Designing an antibody Fv against an archaeal Trm112p-like protein

The surface covered by this antibody Fv lies on a small Trm112p-like protein from Archaea. It takes in a helix near the N-terminus, a loop in the middle of the sequence and a helical stretch just beyond that loop. All structures here were predicted, and every change in binding is a computer model's assessment of them, not a measurement.

Target sequence: MNKKMMNILACPIDKHFPLEIFESKMKDDVVVEGALYCTDCSRFYPIIEEIPIMLPDELRDKKQDIDFLNNNQEKLPEKIIKQASPWHL

Starting Fv: VH: EVQLVESGGGLVQPGGSLRLSCAASGFTLKRHAIHWVRQAPGKGLEWVASINTLDGSTSYADSVKGRFTISADTSKNTAYLQMNSLRAEDTAVYYCARGIPVGLITLGFAYWGQGTLVTVSS VL: DIQMTQSPSSLSASVGDRVTITCRASQSIDNALAWYQQKPGKAPKLLIYSADFLQSGVPSRFSGSRSGTDFTLTISSLQPEDFATYYCQQSYSYPFTFGQGTKVEIK

Predicted structure:
Amino acid sequence: MNKKMMNILACPIDKHFPLEIFESKMKDDVVVEGALYCTDCSRFYPIIEEIPIMLPDELRDKKQDIDFLNNNQEKLPEKIIKQASPWHL
Amino acid sequence: EVQLVESGGGLVQPGGSLRLSCAASGFTLKRHAIHWVRQAPGKGLEWVASINTLDGSTSYADSVKGRFTISADTSKNTAYLQMNSLRAEDTAVYYCARGIPVGLITLGFAYWGQGTLVTVSS
Amino acid sequence: DIQMTQSPSSLSASVGDRVTITCRASQSIDNALAWYQQKPGKAPKLLIYSADFLQSGVPSRFSGSRSGTDFTLTISSLQPEDFATYYCQQSYSYPFTFGQGTKVEIK
Repeated sequence: MNKKMMNILACPIDKHFPLEIFESKMKDDVVVEGALYCTDCSRFYPIIEEIPIMLPDELRDKKQDIDFLNNNQEKLPEKIIKQASPWHL
Repeated sequence: EVQLVESGGGLVQPGGSLRLSCAASGFTLKRHAIHWVRQAPGKGLEWVASINTLDGSTSYADSVKGRFTISADTSKNTAYLQMNSLRAEDTAVYYCARGIPVGLITLGFAYWGQGTLVTVSS
Repeated sequence: DIQMTQSPSSLSASVGDRVTITCRASQSIDNALAWYQQKPGKAPKLLIYSADFLQSGVPSRFSGSRSGTDFTLTISSLQPEDFATYYCQQSYSYPFTFGQGTKVEIK
């Protein structure tokens, strides 16, 4: 994900702007893996293969999201890993 | 590496049918929308249809509604365009494309196939 | 439907020239506009998305801007490989629509 996209991305649930970004893996200036976080509704949105997966809850894949959290629990903050919506570890 | 490869184009008579395929590699269709865009010889680009595999939603240009059907088979990582009741004005190169996904929103078509030619002629 | 009006339909320019191409939306589309380059016999190539975001691998001589419903693609110093046809496209709402194209030719 190009970090300049943070200037246009809002929470798909409550339209809060700006979102917070947390990087797990970078390649040069591109976020390859990480998470976006909404401070208003406490939702996280994974960044996987440079793509922010910004979906409403009913379209989220819980197994995929839990696997993502497990794989990133050492690099992402506790508010995402242990406390975020729609689910956490 | 992300790749899209179209196939299934050819010569067909008016009123005939043809099925185009868009084989994807380097990413999973399961997370993406696929778009068909056509270009008549010497003309500009025209959006034809889209499928979003996230919610199964489809959209069609008015010029093809009721005649064309877009679908996806995620087990084969392939999208399809079924074209029925073909007309001479459907003659074009047909491209499949993938957007830059941000949830259900497409920001632009970052990846395109090479195109497949459909000629509708008597 | 949202109509995209692109101008000019063609232009002739020399290497090193500054080139501008404009696109007007028939209604508000926010920043949901992309620019493509297409060479004969090839698929279109994404240059700019969200009005002014440069796609990865695209040279920095390309830039986009917005003023209301008016959008501009600028090539700051035209290179030999930039002779092509350019399209704008809105992705604000279905049906997605393209401008008619601008052919940039060598003078």

Binder residues carry H: for the heavy chain or L: for the light chain, and target residues have no prefix. Numbering is sequential along each chain and follows no antibody scheme. The starting Fv could not be placed on the target with confidence. Each design was made from the best design so far and compared with it.

H:Arg31Tyr, in CDR-H1, ranked better and was kept. With tyrosine, the Fv had a credible pose, in which the new side chain lay against Glu49 and Ile53 and hydrogen bonded to Gln64. A ring tipped with a hydroxyl probably suits this mix of nonpolar and polar neighbours better than a flexible, charged chain.

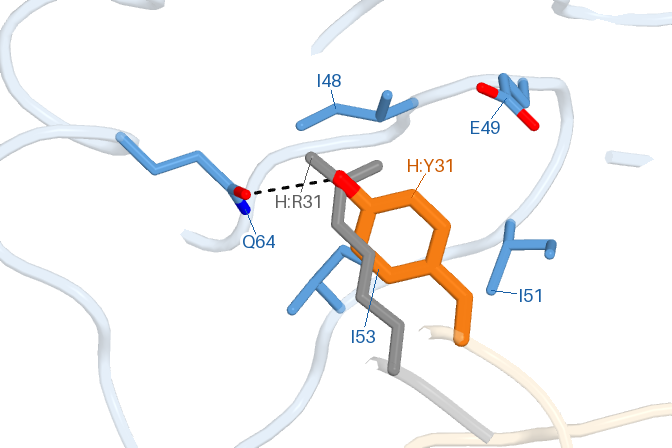
H:Arg31Tyr near Ile48, Glu49, Ile51, Ile53 and Gln64, with the old side chain in gray, the new one in orange and target residues in blue. Throughout, dashed lines are the polar contacts of just the one model drawn; the description keeps to bonds found in a majority of the models.

H:Val102Ala, in CDR-H3, ranked worse and was dropped. Valine had rested against Leu9, whereas the alanine variant had no reliable placement. A lone methyl group may be too short to reach that leucine.

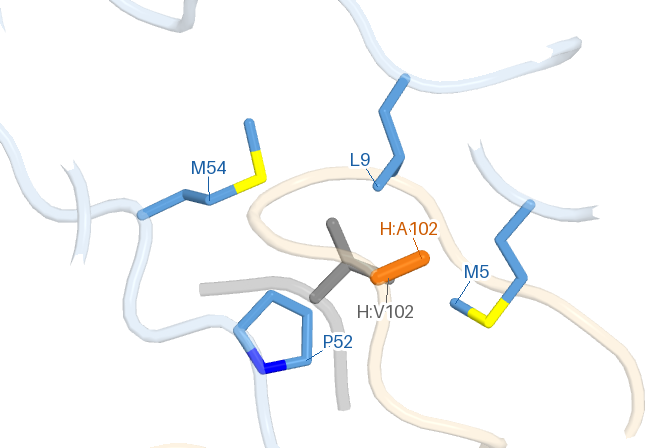
H:Val102Ala with target Met5, Leu9, Pro52 and Met54.

H:Lys30Leu, in CDR-H1, was predicted to be harmful, so lysine stayed. It had donated a hydrogen bond to Gln64, which a leucine side chain cannot do. Losing that polar group may be why the pose became uncertain.

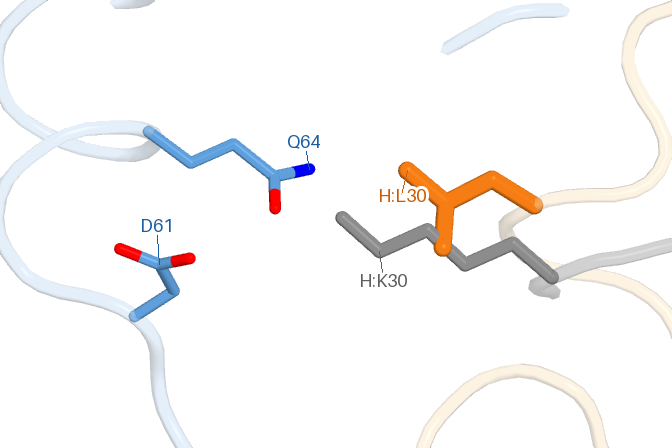
H:Lys30Leu with target Asp61 and Gln64.

H:Asp55Glu, in CDR-H2, was inferior by the score and was set aside. Aspartate had sat against Leu59, and with glutamate the model found no convincing complex. Since the charge was unchanged, the extra length is the likelier problem.

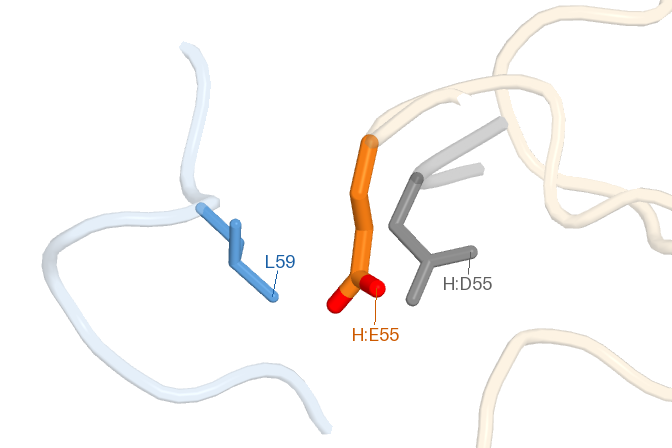
H:Asp55Glu beside target Leu59.

H:Gly103Tyr, in CDR-H3, ranked lower and was discarded. Glycine had only grazed Pro52, Met54 and Leu55, and the tyrosine variant could not be docked with confidence. Light contact need not mean spare room, because glycine may be what lets a loop approach so closely.

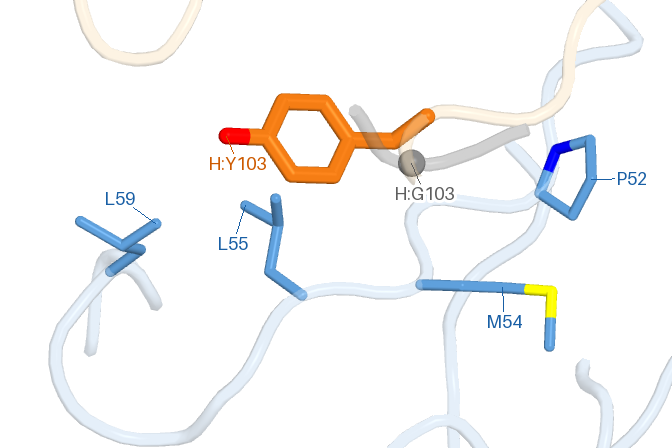
H:Gly103Tyr with target Pro52, Met54, Leu55 and Leu59.

For H:Val102Tyr the predicted effect was negative, and valine was retained. Its contact with Leu9 again gave way to an uncertain pose. With both a smaller and a larger residue faring worse, the site seems to call for a hydrophobic group of about valine's size.

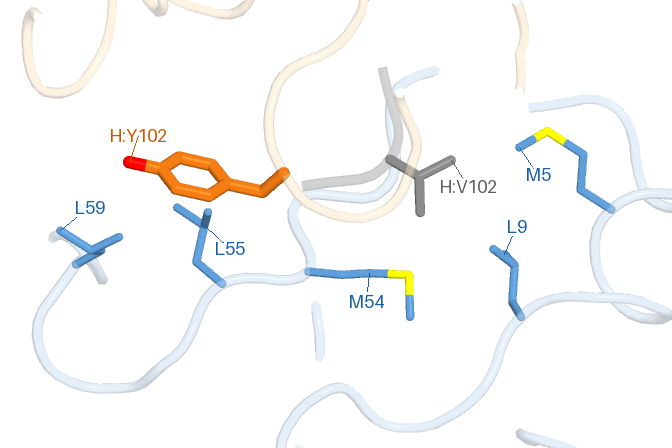
H:Val102Tyr laid onto the earlier design's pose, with target Met5, Leu9, Met54, Leu55 and Leu59.

H:Leu54Tyr, in CDR-H2, ranked worse and was not kept. The leucine had made a nonpolar contact with Leu55, but no dependable pose emerged with tyrosine. A longer, rigid ring may fit that aliphatic surface less easily.

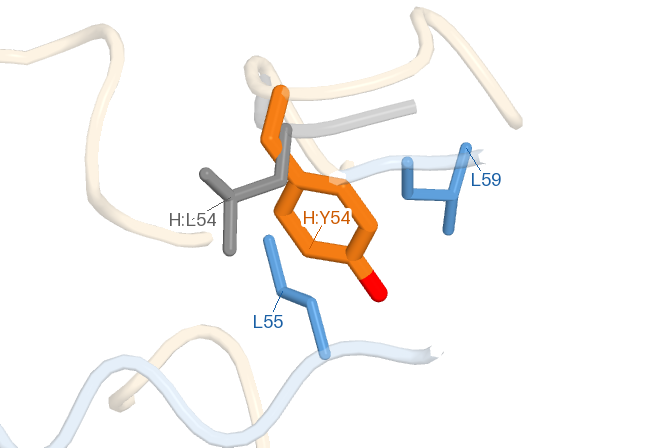
H:Leu54Tyr laid onto the earlier design's pose, with target Leu55 and Leu59.

H:Pro101Asn, in CDR-H3, ranked far better and was carried forward with H:Tyr31. Both proline and asparagine lay against Ile51, so the local contact does not explain the gain. Elsewhere, H:His32 gained a hydrogen bond to Glu49, H:Leu107 met Met5 and L:Tyr49 hydrogen bonded to Asn2, while H:Tyr31 lost its contact with Ile53. Proline restricts the backbone, and replacing it plausibly let the loop, and the Fv with it, settle differently.

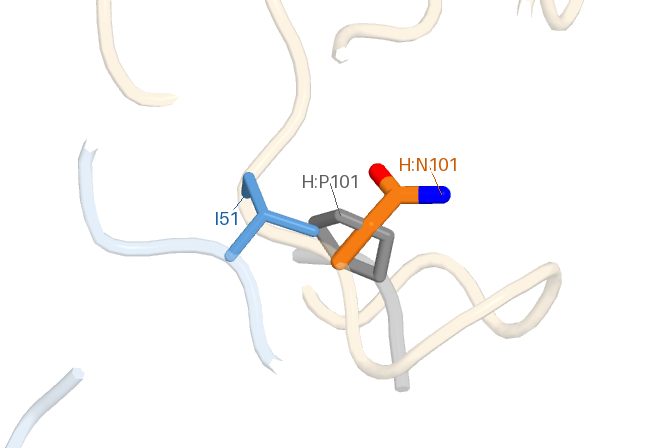
H:Pro101Asn beside target Ile51.

H:Thr28Arg, in CDR-H1, was superior by the score and joined the two retained substitutions. Threonine had hydrogen bonded to Glu49 through both backbone and side chain. Arginine kept the backbone bond, lay along the glutamate and formed a salt bridge with it. The charge pairing probably outweighed the accompanying loss of contact between H:Tyr31 and Glu49.

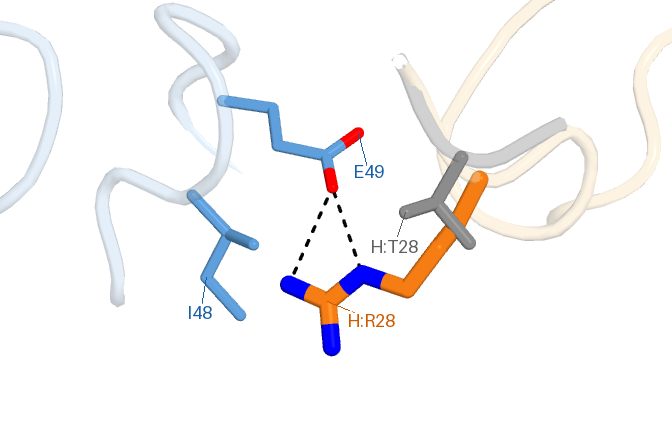
H:Thr28Arg with target Ile48 and Glu49.

H:His32Phe, in CDR-H1, ranked far lower and was rejected. Histidine had touched Glu49 and Ile51 and hydrogen bonded to the glutamate, whereas phenylalanine, which has no ring nitrogen, kept only Ile51. H:Leu107 also left Met5, and H:Leu54 shifted from Ile53 to Leu55. Hydrogen bonds gained from H:Lys30 and H:Tyr31 to Gln64 did not compensate, which suggests that the bond to Glu49 matters more.

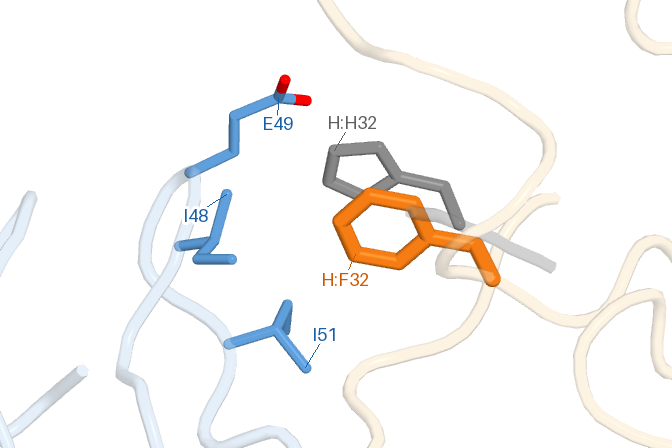
H:His32Phe with target Ile48, Glu49 and Ile51.

H:Leu104Gly, in CDR-H3, was predicted to be very harmful, and leucine stayed. It had covered Leu55, and without it the Fv could no longer be positioned reliably. Glycine removes the hydrophobic side chain and also loosens the backbone, and either could have contributed.

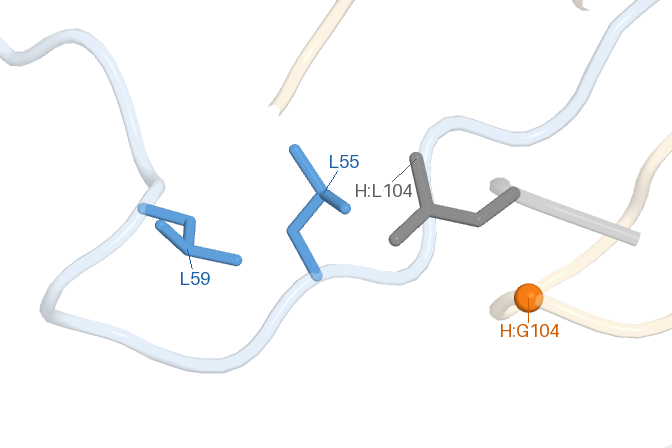
H:Leu104Gly with target Leu55 and Leu59.

L:Phe53Ile, in CDR-L2, ranked about the same and was not adopted. Phenylalanine had lain across Lys4, Met5 and Ile8 of the N-terminal helix. Isoleucine traded Ile8 for Asn2, and L:Tyr49 gained contact with Met5. An aliphatic group can apparently serve here as well as an aromatic one.

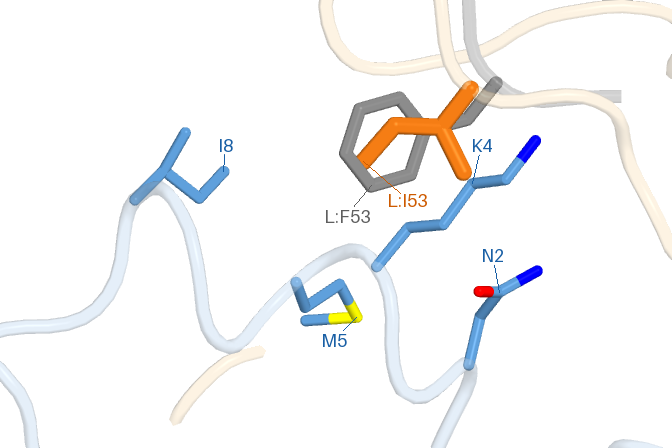
L:Phe53Ile with target Asn2, Lys4, Met5 and Ile8.

H:Lys30Arg was predicted to be harmless but no real help, so lysine remained. In the best design so far it only brushed Gln64, and arginine did likewise. Taken with the earlier leucine result, this suggests that a long, positively charged side chain suits the position, whichever of the two it is.

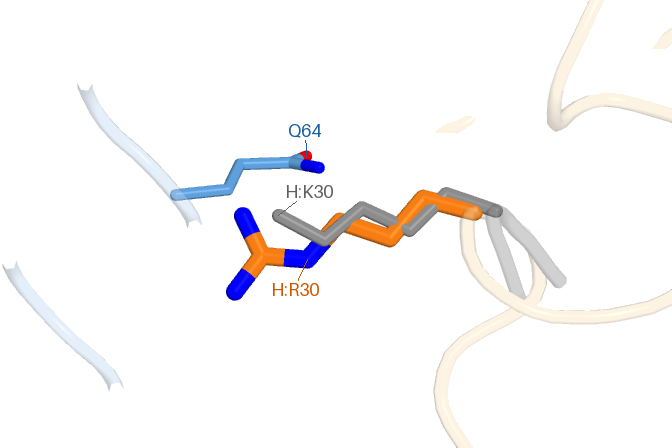
H:Lys30Arg beside target Gln64.

H:Tyr31Lys ranked far worse and was dropped. Tyrosine by then rested against Ile48 and Gln64, and lysine left the pose in doubt, as the original arginine had. A flexible, charged chain seems a poor replacement for the broad face of the ring.

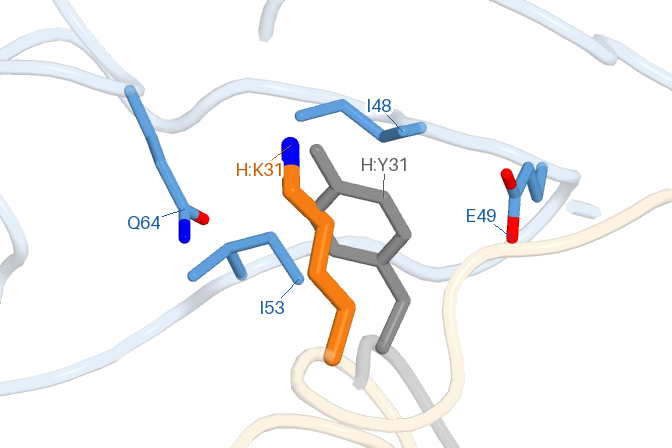
H:Tyr31Lys with target Ile48, Glu49, Ile53 and Gln64.

The predicted effect of H:Asp55Tyr was strongly negative, and aspartate was retained. It had been only lightly in touch with Leu59. Tyrosine reached Leu55, but H:Leu104 lost its own contact with that residue, and H:Val102 moved from Met54 to Met5. The ring appears to have competed with CDR-H3 for the same surface. As with glutamate, enlarging this side chain did not pay.

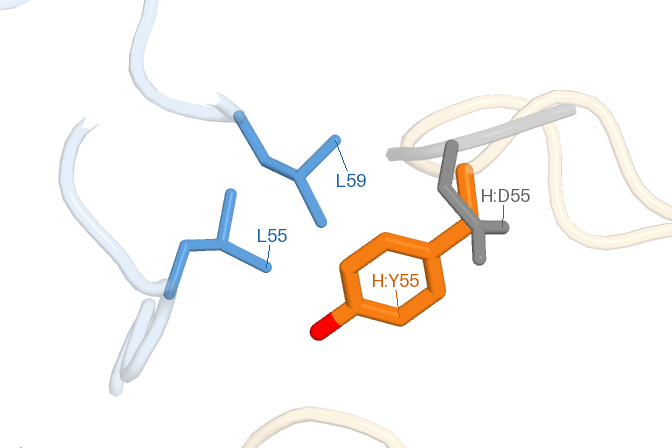
H:Asp55Tyr with target Leu55 and Leu59.

H:Asn101Ile was inferior by the score, leaving asparagine in place. Both residues sat against Ile51, so the contacts give no clear reason. Isoleucine branches close to the backbone and, like proline, limits its shapes, so asparagine's greater freedom or its polarity may be what helps.

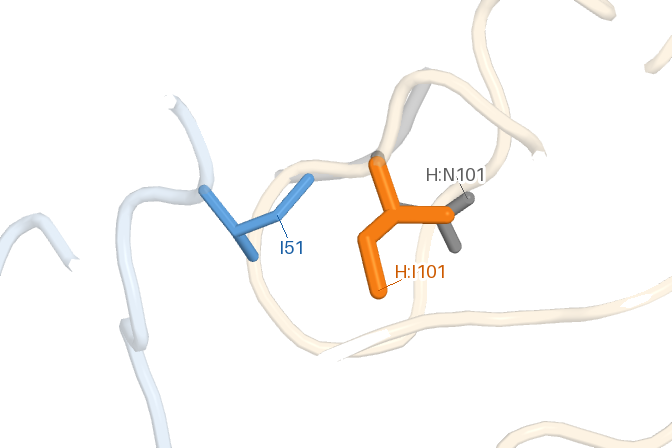
H:Asn101Ile beside target Ile51.

L:Phe53His ranked much lower and was discarded. Where phenylalanine had covered Lys4, Met5 and Ile8, histidine only skimmed Lys4 and Ile8, and H:Leu107 lost Met5 too. Since isoleucine was tolerated, hydrophobic character probably counts for more here than having a ring.

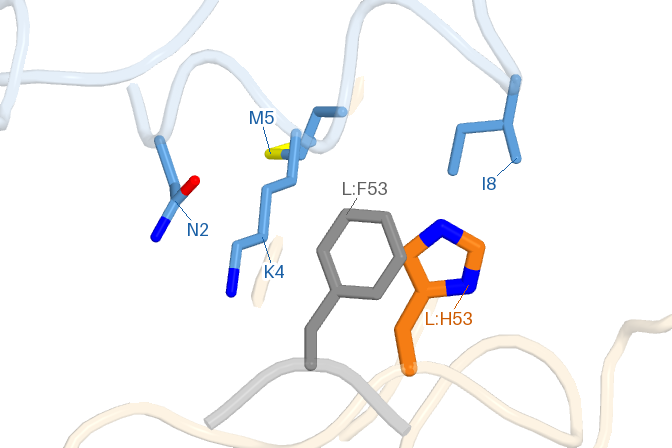
L:Phe53His with target Asn2, Lys4, Met5 and Ile8.

H:Gly99Leu, at the base of CDR-H3, was far inferior by the score and was not kept. Glycine had made only marginal contact with Ile51, yet the leucine variant had no trustworthy pose. The interface contacts say little about why, though added bulk could have disturbed the shape of the loop.

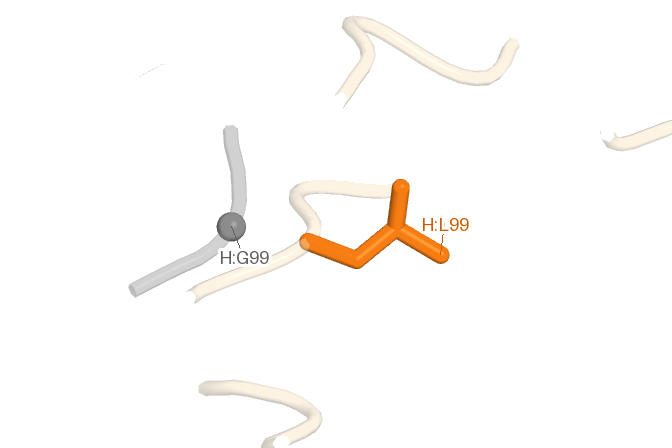
H:Gly99Leu, with no target residue close enough to be drawn.

The best design overall was H:Thr28Arg/H:Arg31Tyr/H:Pro101Asn, with the light chain unchanged. It ranked far better than the start, although its predicted interface was only moderately confident.

Final Fv: VH: EVQLVESGGGLVQPGGSLRLSCAASGFRLKYHAIHWVRQAPGKGLEWVASINTLDGSTSYADSVKGRFTISADTSKNTAYLQMNSLRAEDTAVYYCARGINVGLITLGFAYWGQGTLVTVSS VL: DIQMTQSPSSLSASVGDRVTITCRASQSIDNALAWYQQKPGKAPKLLIYSADFLQSGVPSRFSGSRSGTDFTLTISSLQPEDFATYYCQQSYSYPFTFGQGTKVEIK

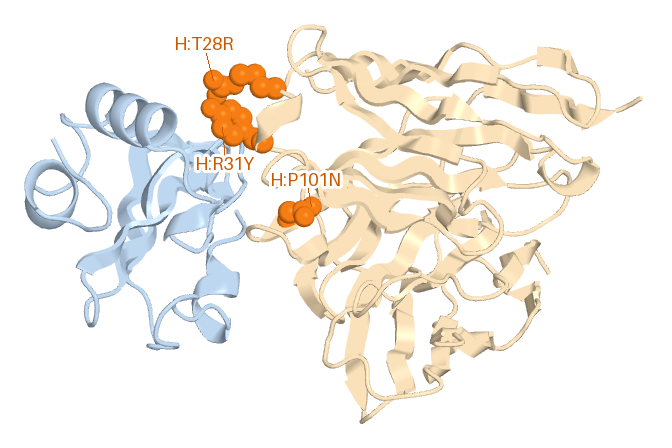
The whole final complex, with the target in pale blue, the binder in pale orange and the side chains that differ from the start as orange spheres.

Against this target, the predictions favor hydrophobic coverage together with polar partners for Glu49. That glutamate is best met by a positive charge from H:Arg28 and a hydrogen-bonding ring from H:His32, with the aromatic H:Tyr31 alongside against Ile48 and Gln64. The nonpolar surface favors aliphatic side chains: H:Val102 against Leu9, Pro52 and Met54, H:Leu54 against Ile53, and H:Leu104 against Leu55. The N-terminal helix suits a hydrophobic residue at L:53, either phenylalanine or isoleucine, while H:Leu107 also touches Met5, though that position was never varied. Within CDR-H3, the predictions prefer asparagine at H:101 and glycine at H:99 and H:103, the last of which forms a backbone-to-backbone hydrogen bond with Pro52.

They disfavor adding bulk at those glycines or at H:54 and H:55, moving away from valine's size at H:102, and stripping the side chain from H:104. They also argue against a positive charge at H:31, a polar ring at L:53, and purely nonpolar replacements at H:30, H:32 and H:101.